# Editing a minibinder against a Sphingomonas VapA/VapB family protein

The starting design was a 94-residue minibinder directed at a VapA/VapB family virulence-associated protein from Sphingomonas.

Target sequence: MVDTSQDSLATAAEELPQLLGERIPTEAIDSAVAHLDAAASGTGANRYPARGSIASAVILTKCQCTVTNGKTFKGDVWGLATPGGGALIGDVYTDNIDALYANTTAFTLIATPVYTTFIFQDRNGATLGSFQAGSISTVIHPPGGGAGSWH

Starting binder: SDDDDEKYITLYLEGKASDVTVEQMAKIDKDEEPSVETVVNIIKDKIKPSVKKNKDGKYILTAPDWGPGKDMKLELDITQISDNEFTVTETIIN

Structure prediction before any mutation:
Amino acid sequence: MVDTSQDSLATAAEELPQLLGERIPTEAIDSAVAHLDAAASGTGANRYPARGSIASAVILTKCQCTVTNGKTFKGDVWGLATPGGGALIGDVYTDNIDALYANTTAFTLIATPVYTTFIFQDRNGATLGSFQAGSISTVIHPPGGGAGSWH
Amino acid sequence: SDDDDEKYITLYLEGKASDVTVEQMAKIDKDEEPSVETVVNIIKDKIKPSVKKNKDGKYILTAPDWGPGKDMKLELDITQISDNEFTVTETIIN
């Protein structure tokens, strides 16, 4: 049973700073962690239910995320991951959904046995929001950068 | 940007150890005649692995900076199936 509950959110909040350390700016990490902490405490304004998918052909991972009654993100990450795939069930967190849709050009993927996270970024690397999912997927992907956009 | 000047190839990635098949378009120079070496160069640019071609015509990728296994080896069998389409069959080796 895959659980996107507070346990998965708490684990992500705890691990993301170490995993993302020198890969993205500290401000982006702090923003992502703040969204997770707010969701875990039940103060999760700016939370949008979403479903997605991940598919790894080892050197390339295809990612999707669809906000309920909203737009669909599609992105690709080149890098090495375990093969596999699956459905993702979770939420998108963003302070401005319209800016997320309009300005996302990149993202960072982290996939662990417990959770999968997409951190959505604009062309300057600034964080626009995140997708946080408890994983039904078998994909394990170290933090990796990719390109993608909402449609 | 204007799509009139863009040229693409299609990669069909498949792993022998999984049922996952991934289709990916990749941009190339409009004057380039694509070949297996085109695909290898895209992979080198995107992942920056160590790549060796063995005597069977397959490519061995090593990416020591990635993952808990750090010395992951991946065998790629790259085949051109049309003017702009390629299969990439992946086998994880140790």

The binder's strands and first helix lay against the target's largely hydrophobic A57–L60 stretch and nearby W78, while its loops reached target L80, P83 and P142. Binder Q24 hydrogen-bonded to target K62 and D76, and binder E90 to the backbone of target I59.

All structures and effects here were computed, not measured, and real binding may differ. Each mutant was made from, and compared with, the incumbent, the best design up to that point. Edits always refer to binder residues.

## 1. Q24E

Binder Q24, in strand 2, rested against target L60 alongside its two hydrogen bonds. With glutamate there, predicted binding was greatly reduced, and no reliable bound arrangement emerged. Glutamate has glutamine's shape but lacks its hydrogen-bond donor, and its negative charge was probably unwelcome beside target D76.

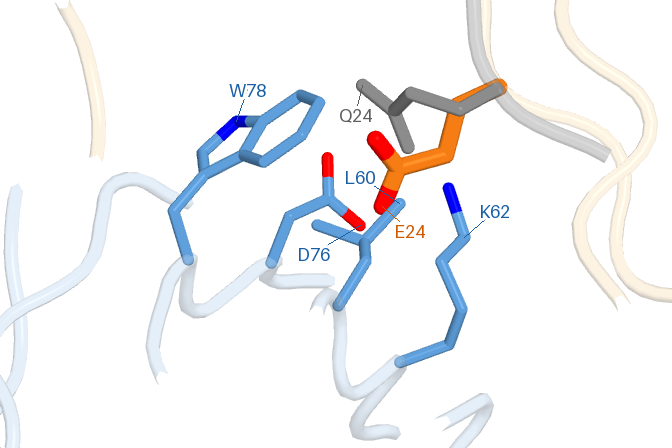
Q24E overlaid on the incumbent's pose near target L60, K62, D76 and W78, with the old side chain gray, the new one orange and target residues blue. Each close-up shows one of several predicted models, with close polar atoms joined by dashes; the discussion ignores those that don't recur across predictions.

## 2. E23I, L61E, E90D

Binder E23 grazed target K62, binder L61 grazed target I59, and binder E90 bonded to that isoleucine's backbone. The trio was expected to reduce affinity sharply, and the binder could not be placed with confidence. A charge replacing leucine beside a hydrophobic surface was one possible cause, but the edits were not separated.

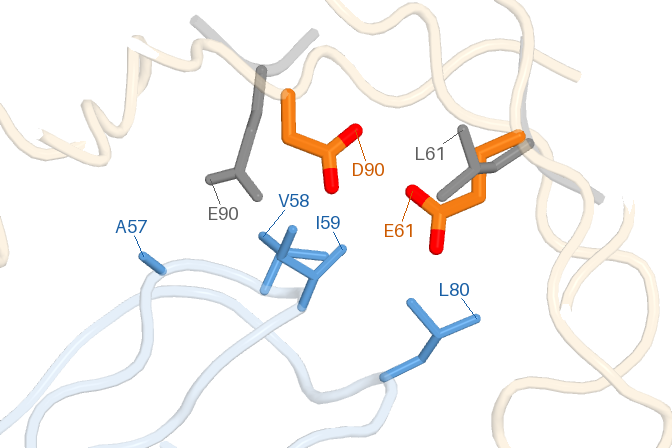
E90D and L61E overlaid on the incumbent's pose near target A57, V58, I59 and L80.

## 3. L74F

Binder L74, in strand 5, leaned on target V58. Predicted binding was essentially unchanged, and the edit was not kept. The ring added contacts with target L80 and A81, but binder Q24 lost its bond to target D76 and binder E90 its backbone bond. Gains and losses may have cancelled.

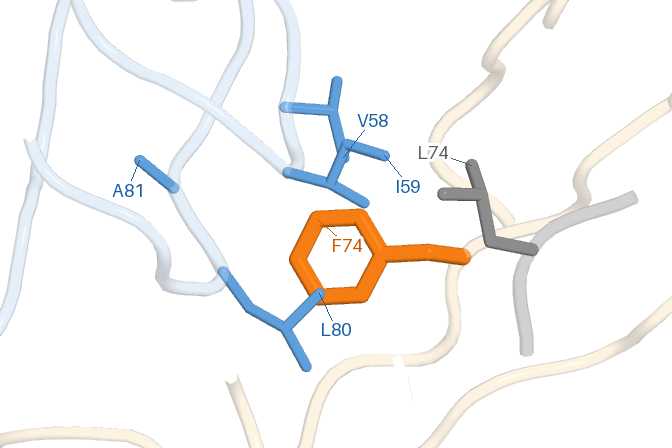
L74F beside target V58, I59, L80 and A81.

## 4. V20I

Binder V20, in strand 2, sat against target G84. Adding one methylene group greatly reduced predicted binding and left no trustworthy pose. A close approach to glycine might leave little room for a larger branched side chain, though no contacts were available to confirm this.

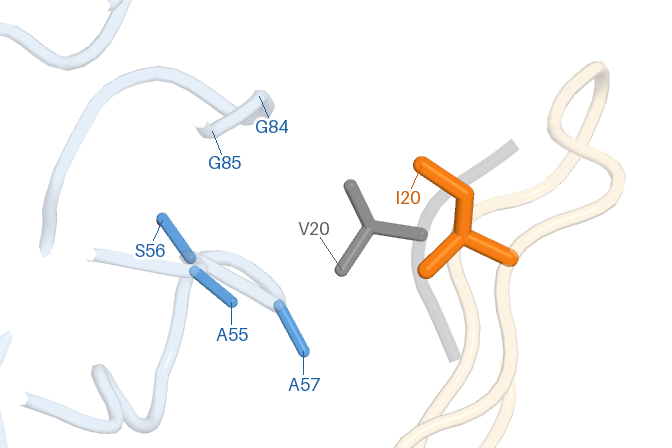
V20I overlaid on the incumbent's pose near target A55, S56, A57, G84 and G85.

## 5. G67I

Binder G67, in a loop, only brushed target P142. Isoleucine was expected to enhance affinity, and this mutant became the incumbent. The new side chain settled against that proline, while neighboring binder W66 gained target T82 and I140. The added hydrophobic contact apparently outweighed losing the bond from binder Q24 to target D76 and the contact of binder I42 with target W78.

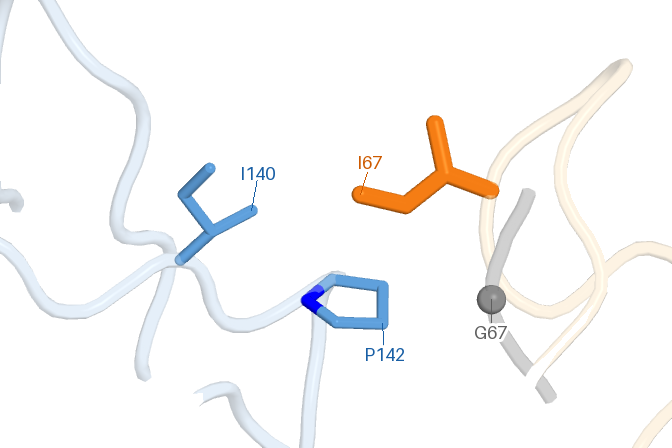
G67I beside target I140 and P142.

## 6. P68T

Binder P68, next along the loop, had no persistent contact with the target. Predicted binding was reduced. Threonine made no steady contact either, and binder W66 lost its packing against target L80 and T82, although some contacts returned elsewhere. Proline's rigidity may have held the loop in a useful shape.

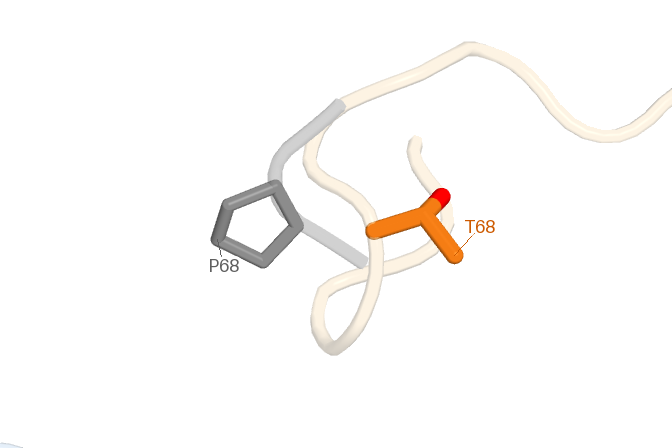
P68T, with the previous binder overlaid on the new pose and no target residue close enough to draw.

## 7. I42L

Binder I42, in helix 1, now only skimmed target W78. The swap made no appreciable difference to predicted binding and was set aside. Leucine reached the tryptophan more fully, while binder W66 lost target I140. Either aliphatic shape seemed acceptable here.

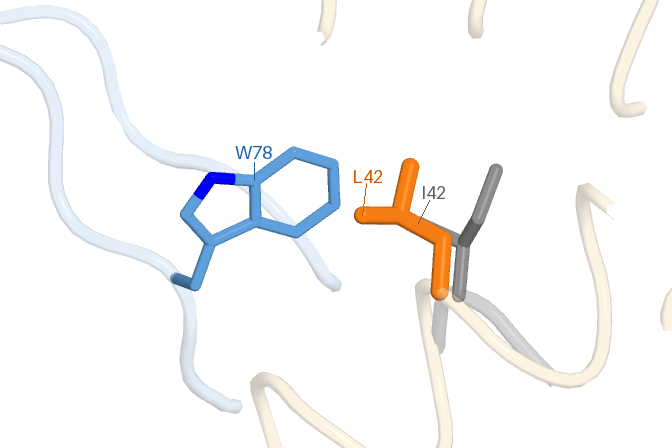
I42L beside target W78.

## 8. V22E, W66Y, E90L

Binder V22 touched target A57 and K62, and binder E90 bonded to the target I59 backbone. Binder W66 contacted target L80, A81, T82, I140 and P142, and hydrogen-bonded to the L80 backbone. Predicted binding fell steeply. Binder E22 kept both partners and binder L90 lay against target I59, but tyrosine only grazed target L80, T82 and P142. Losing the broad indole was a plausible cause, though it was not isolated.

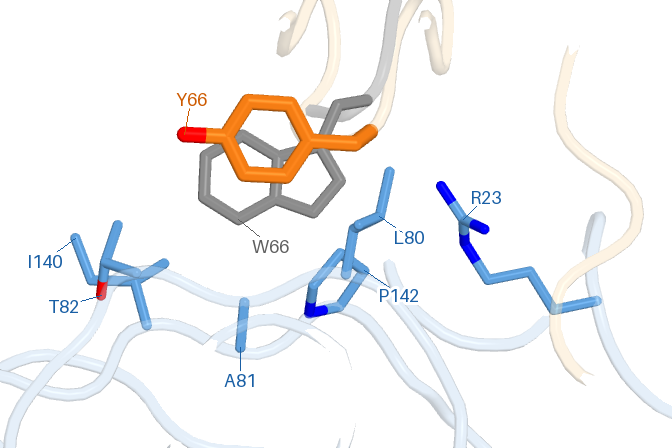
W66Y beside target R23, L80, A81, T82, I140 and P142.

## 9. I47V, I67A, M72L

Binder I47 lay against target I59, W78 and G79, binder I67 against target P142, and binder M72 against target L80. Together the edits were expected to reduce affinity. Valine traded target I59 for L80, and leucine kept L80. Alanine lost steady contact, and binder W66 lost its backbone bond along with target I140 and P142. This fitted the benefit of isoleucine at position 67, but the other edits may have contributed.

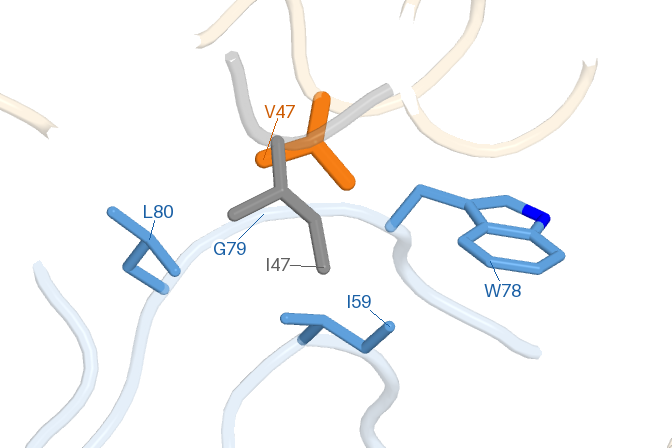
I47V beside target I59, W78, G79 and L80.

## 10. K46L

Binder K46, in helix 1, rested on target W78. With leucine, predicted binding was reduced. The tryptophan contact remained, so the contacts did not explain the decline. Lysine can offer an aromatic ring both a long aliphatic stem and a cation–π interaction, which leucine may have failed to replace.

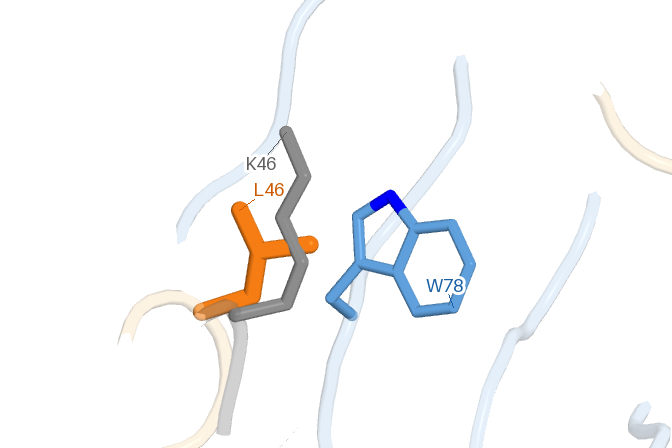
K46L beside target W78.

## 11. L13F, M72A, L74F

Binder L13 touched target A57, I59 and L60, binder M72 touched target L80, and binder L74 touched target V58. A large loss of affinity was predicted. Binder F13 exchanged target A57 for W78, binder A72 had no steady partner, and binder F74 added target L80. Binder E90 also lost its backbone bond. Because L74F alone had been neutral in the starting design, suspicion fell on the other two edits or on the combination.

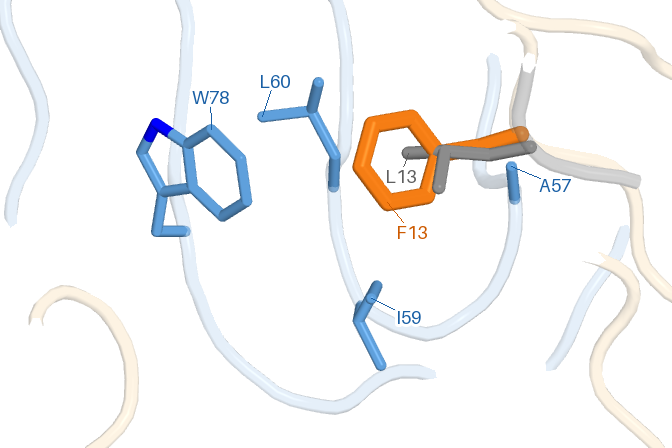
L13F beside target A57, I59, L60 and W78.

## 12. S18L, Q24Y, K46G

Binder S18 met target P83, binder Q24 met target L60 and bonded to K62, and binder K46 met target W78. Predicted binding was much reduced. Leucine added target A57. Tyrosine packed against and bonded to target W78 but lost K62, while glycine scarcely reached W78. Binder V20 also lost target G84, and binder E90 its backbone bond. The new contacts apparently could not offset these losses, and glycine may also have loosened the helix.

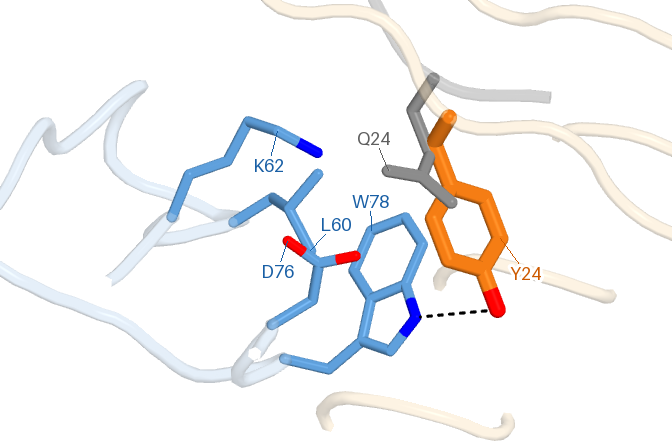
Q24Y beside target L60, K62, D76 and W78.

## 13. K46G, L74F, E90R

Binder K46, L74 and E90 contacted target W78, V58 and the I59 backbone, respectively. This mutant was expected to reduce affinity severely, and no dependable complex was obtained. Removing the lysine side chain or reversing the charge at position 90 could have been responsible.

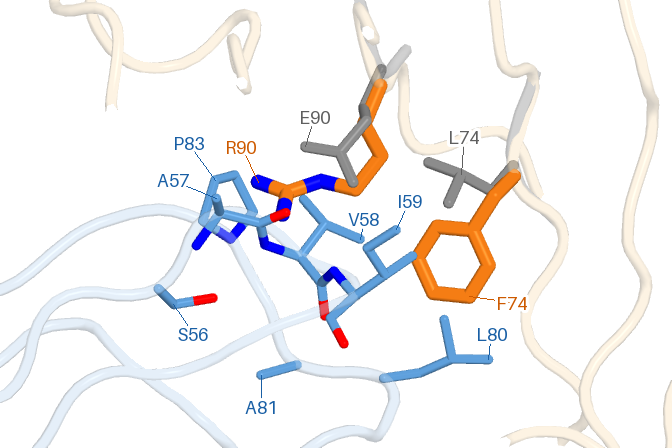
L74F and E90R overlaid on the incumbent's pose near target S56, A57, V58, I59, L80, A81 and P83.

## 14. S18Y, V20Q, E90V

Binder S18 touched target P83, binder V20 touched target A55 and G84, and binder E90 bonded to the target I59 backbone. Predicted binding stayed about level, so the incumbent remained. Tyrosine added target S56 and A57, valine nestled against target V58 and I59, and glutamine only brushed target A55. New packing may have compensated for the losses. Flexible glutamine might also have avoided the crowding suspected with V20I, so size alone did not explain position 20.

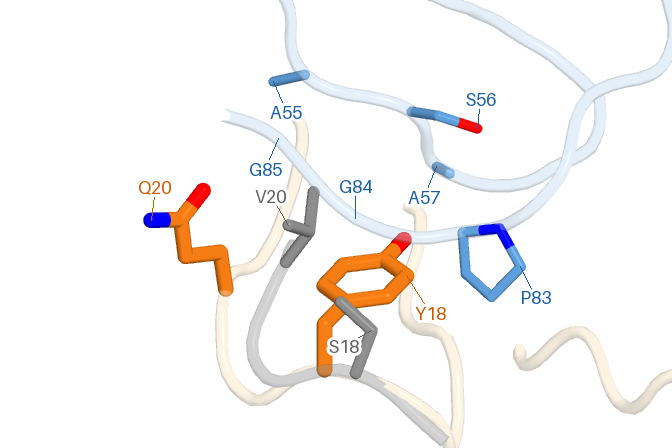
S18Y and V20Q beside target A55, S56, A57, P83, G84 and G85.

## 15. G15V, M25E, A26V

Binder G15, in strand 1, and binder M25 and A26, in strand 2, all lacked steady target contacts. Predicted binding was improved, and all three edits were kept. Binder V15 reached target A57, V58 and P83, binder V26 reached target W78, and binder E25 made no lasting contact. Binder Q24 regained its bond to target D76, while binder W66 and E90 lost their backbone bonds. Valine suits strands, and the two valines plausibly filled unused hydrophobic space, though no edit was tested alone.

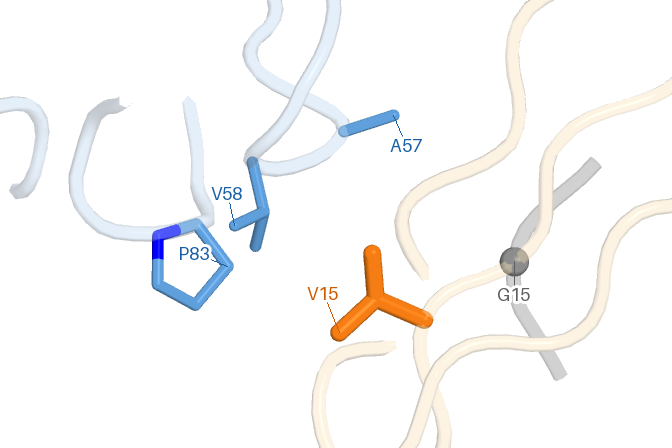
G15V beside target A57, V58 and P83.

## The resulting design

The best design overall was mutant 15, carrying G15V, M25E, A26V and G67I. Its modelled interface was confident, and its predicted binding was greatly improved over the start.

Final binder: SDDDDEKYITLYLEVKASDVTVEQEVKIDKDEEPSVETVVNIIKDKIKPSVKKNKDGKYILTAPDWIPGKDMKLELDITQISDNEFTVTETIIN

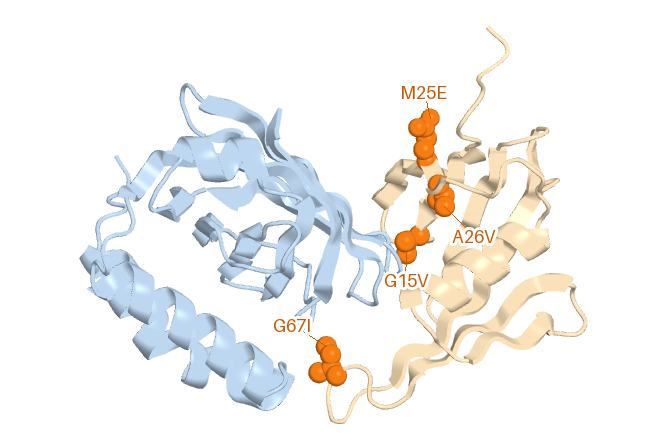
The final complex, with the target pale blue, the binder pale orange and side chains that differ from the start shown as orange spheres.

## What this target wants

The predictions favored broad hydrophobic coverage. Aliphatic side chains at binder positions 13, 15, 22, 43, 47, 74 and 92 covered target A57–L60 and P83. Binder V26, I42, K46 and I47 surrounded target W78, with lysine preferred over leucine at 46. Binder W66 and M72 covered target L80, and W66 and I67 met target P142, probably helped by a rigid P68. The favored polar partner for target K62 and D76 was glutamine at binder position 24, whereas the backbone bond from binder E90 appeared dispensable.

The predictions argued against glutamate at binder position 24, isoleucine at 20 and threonine at 68. With less certainty, since these changes came in combinations, they also argued against shrinking binder residues 46, 66, 67 or 72. They favored keeping the existing contacts and adding branched hydrophobic side chains where glycine or alanine left nearby target surface uncovered.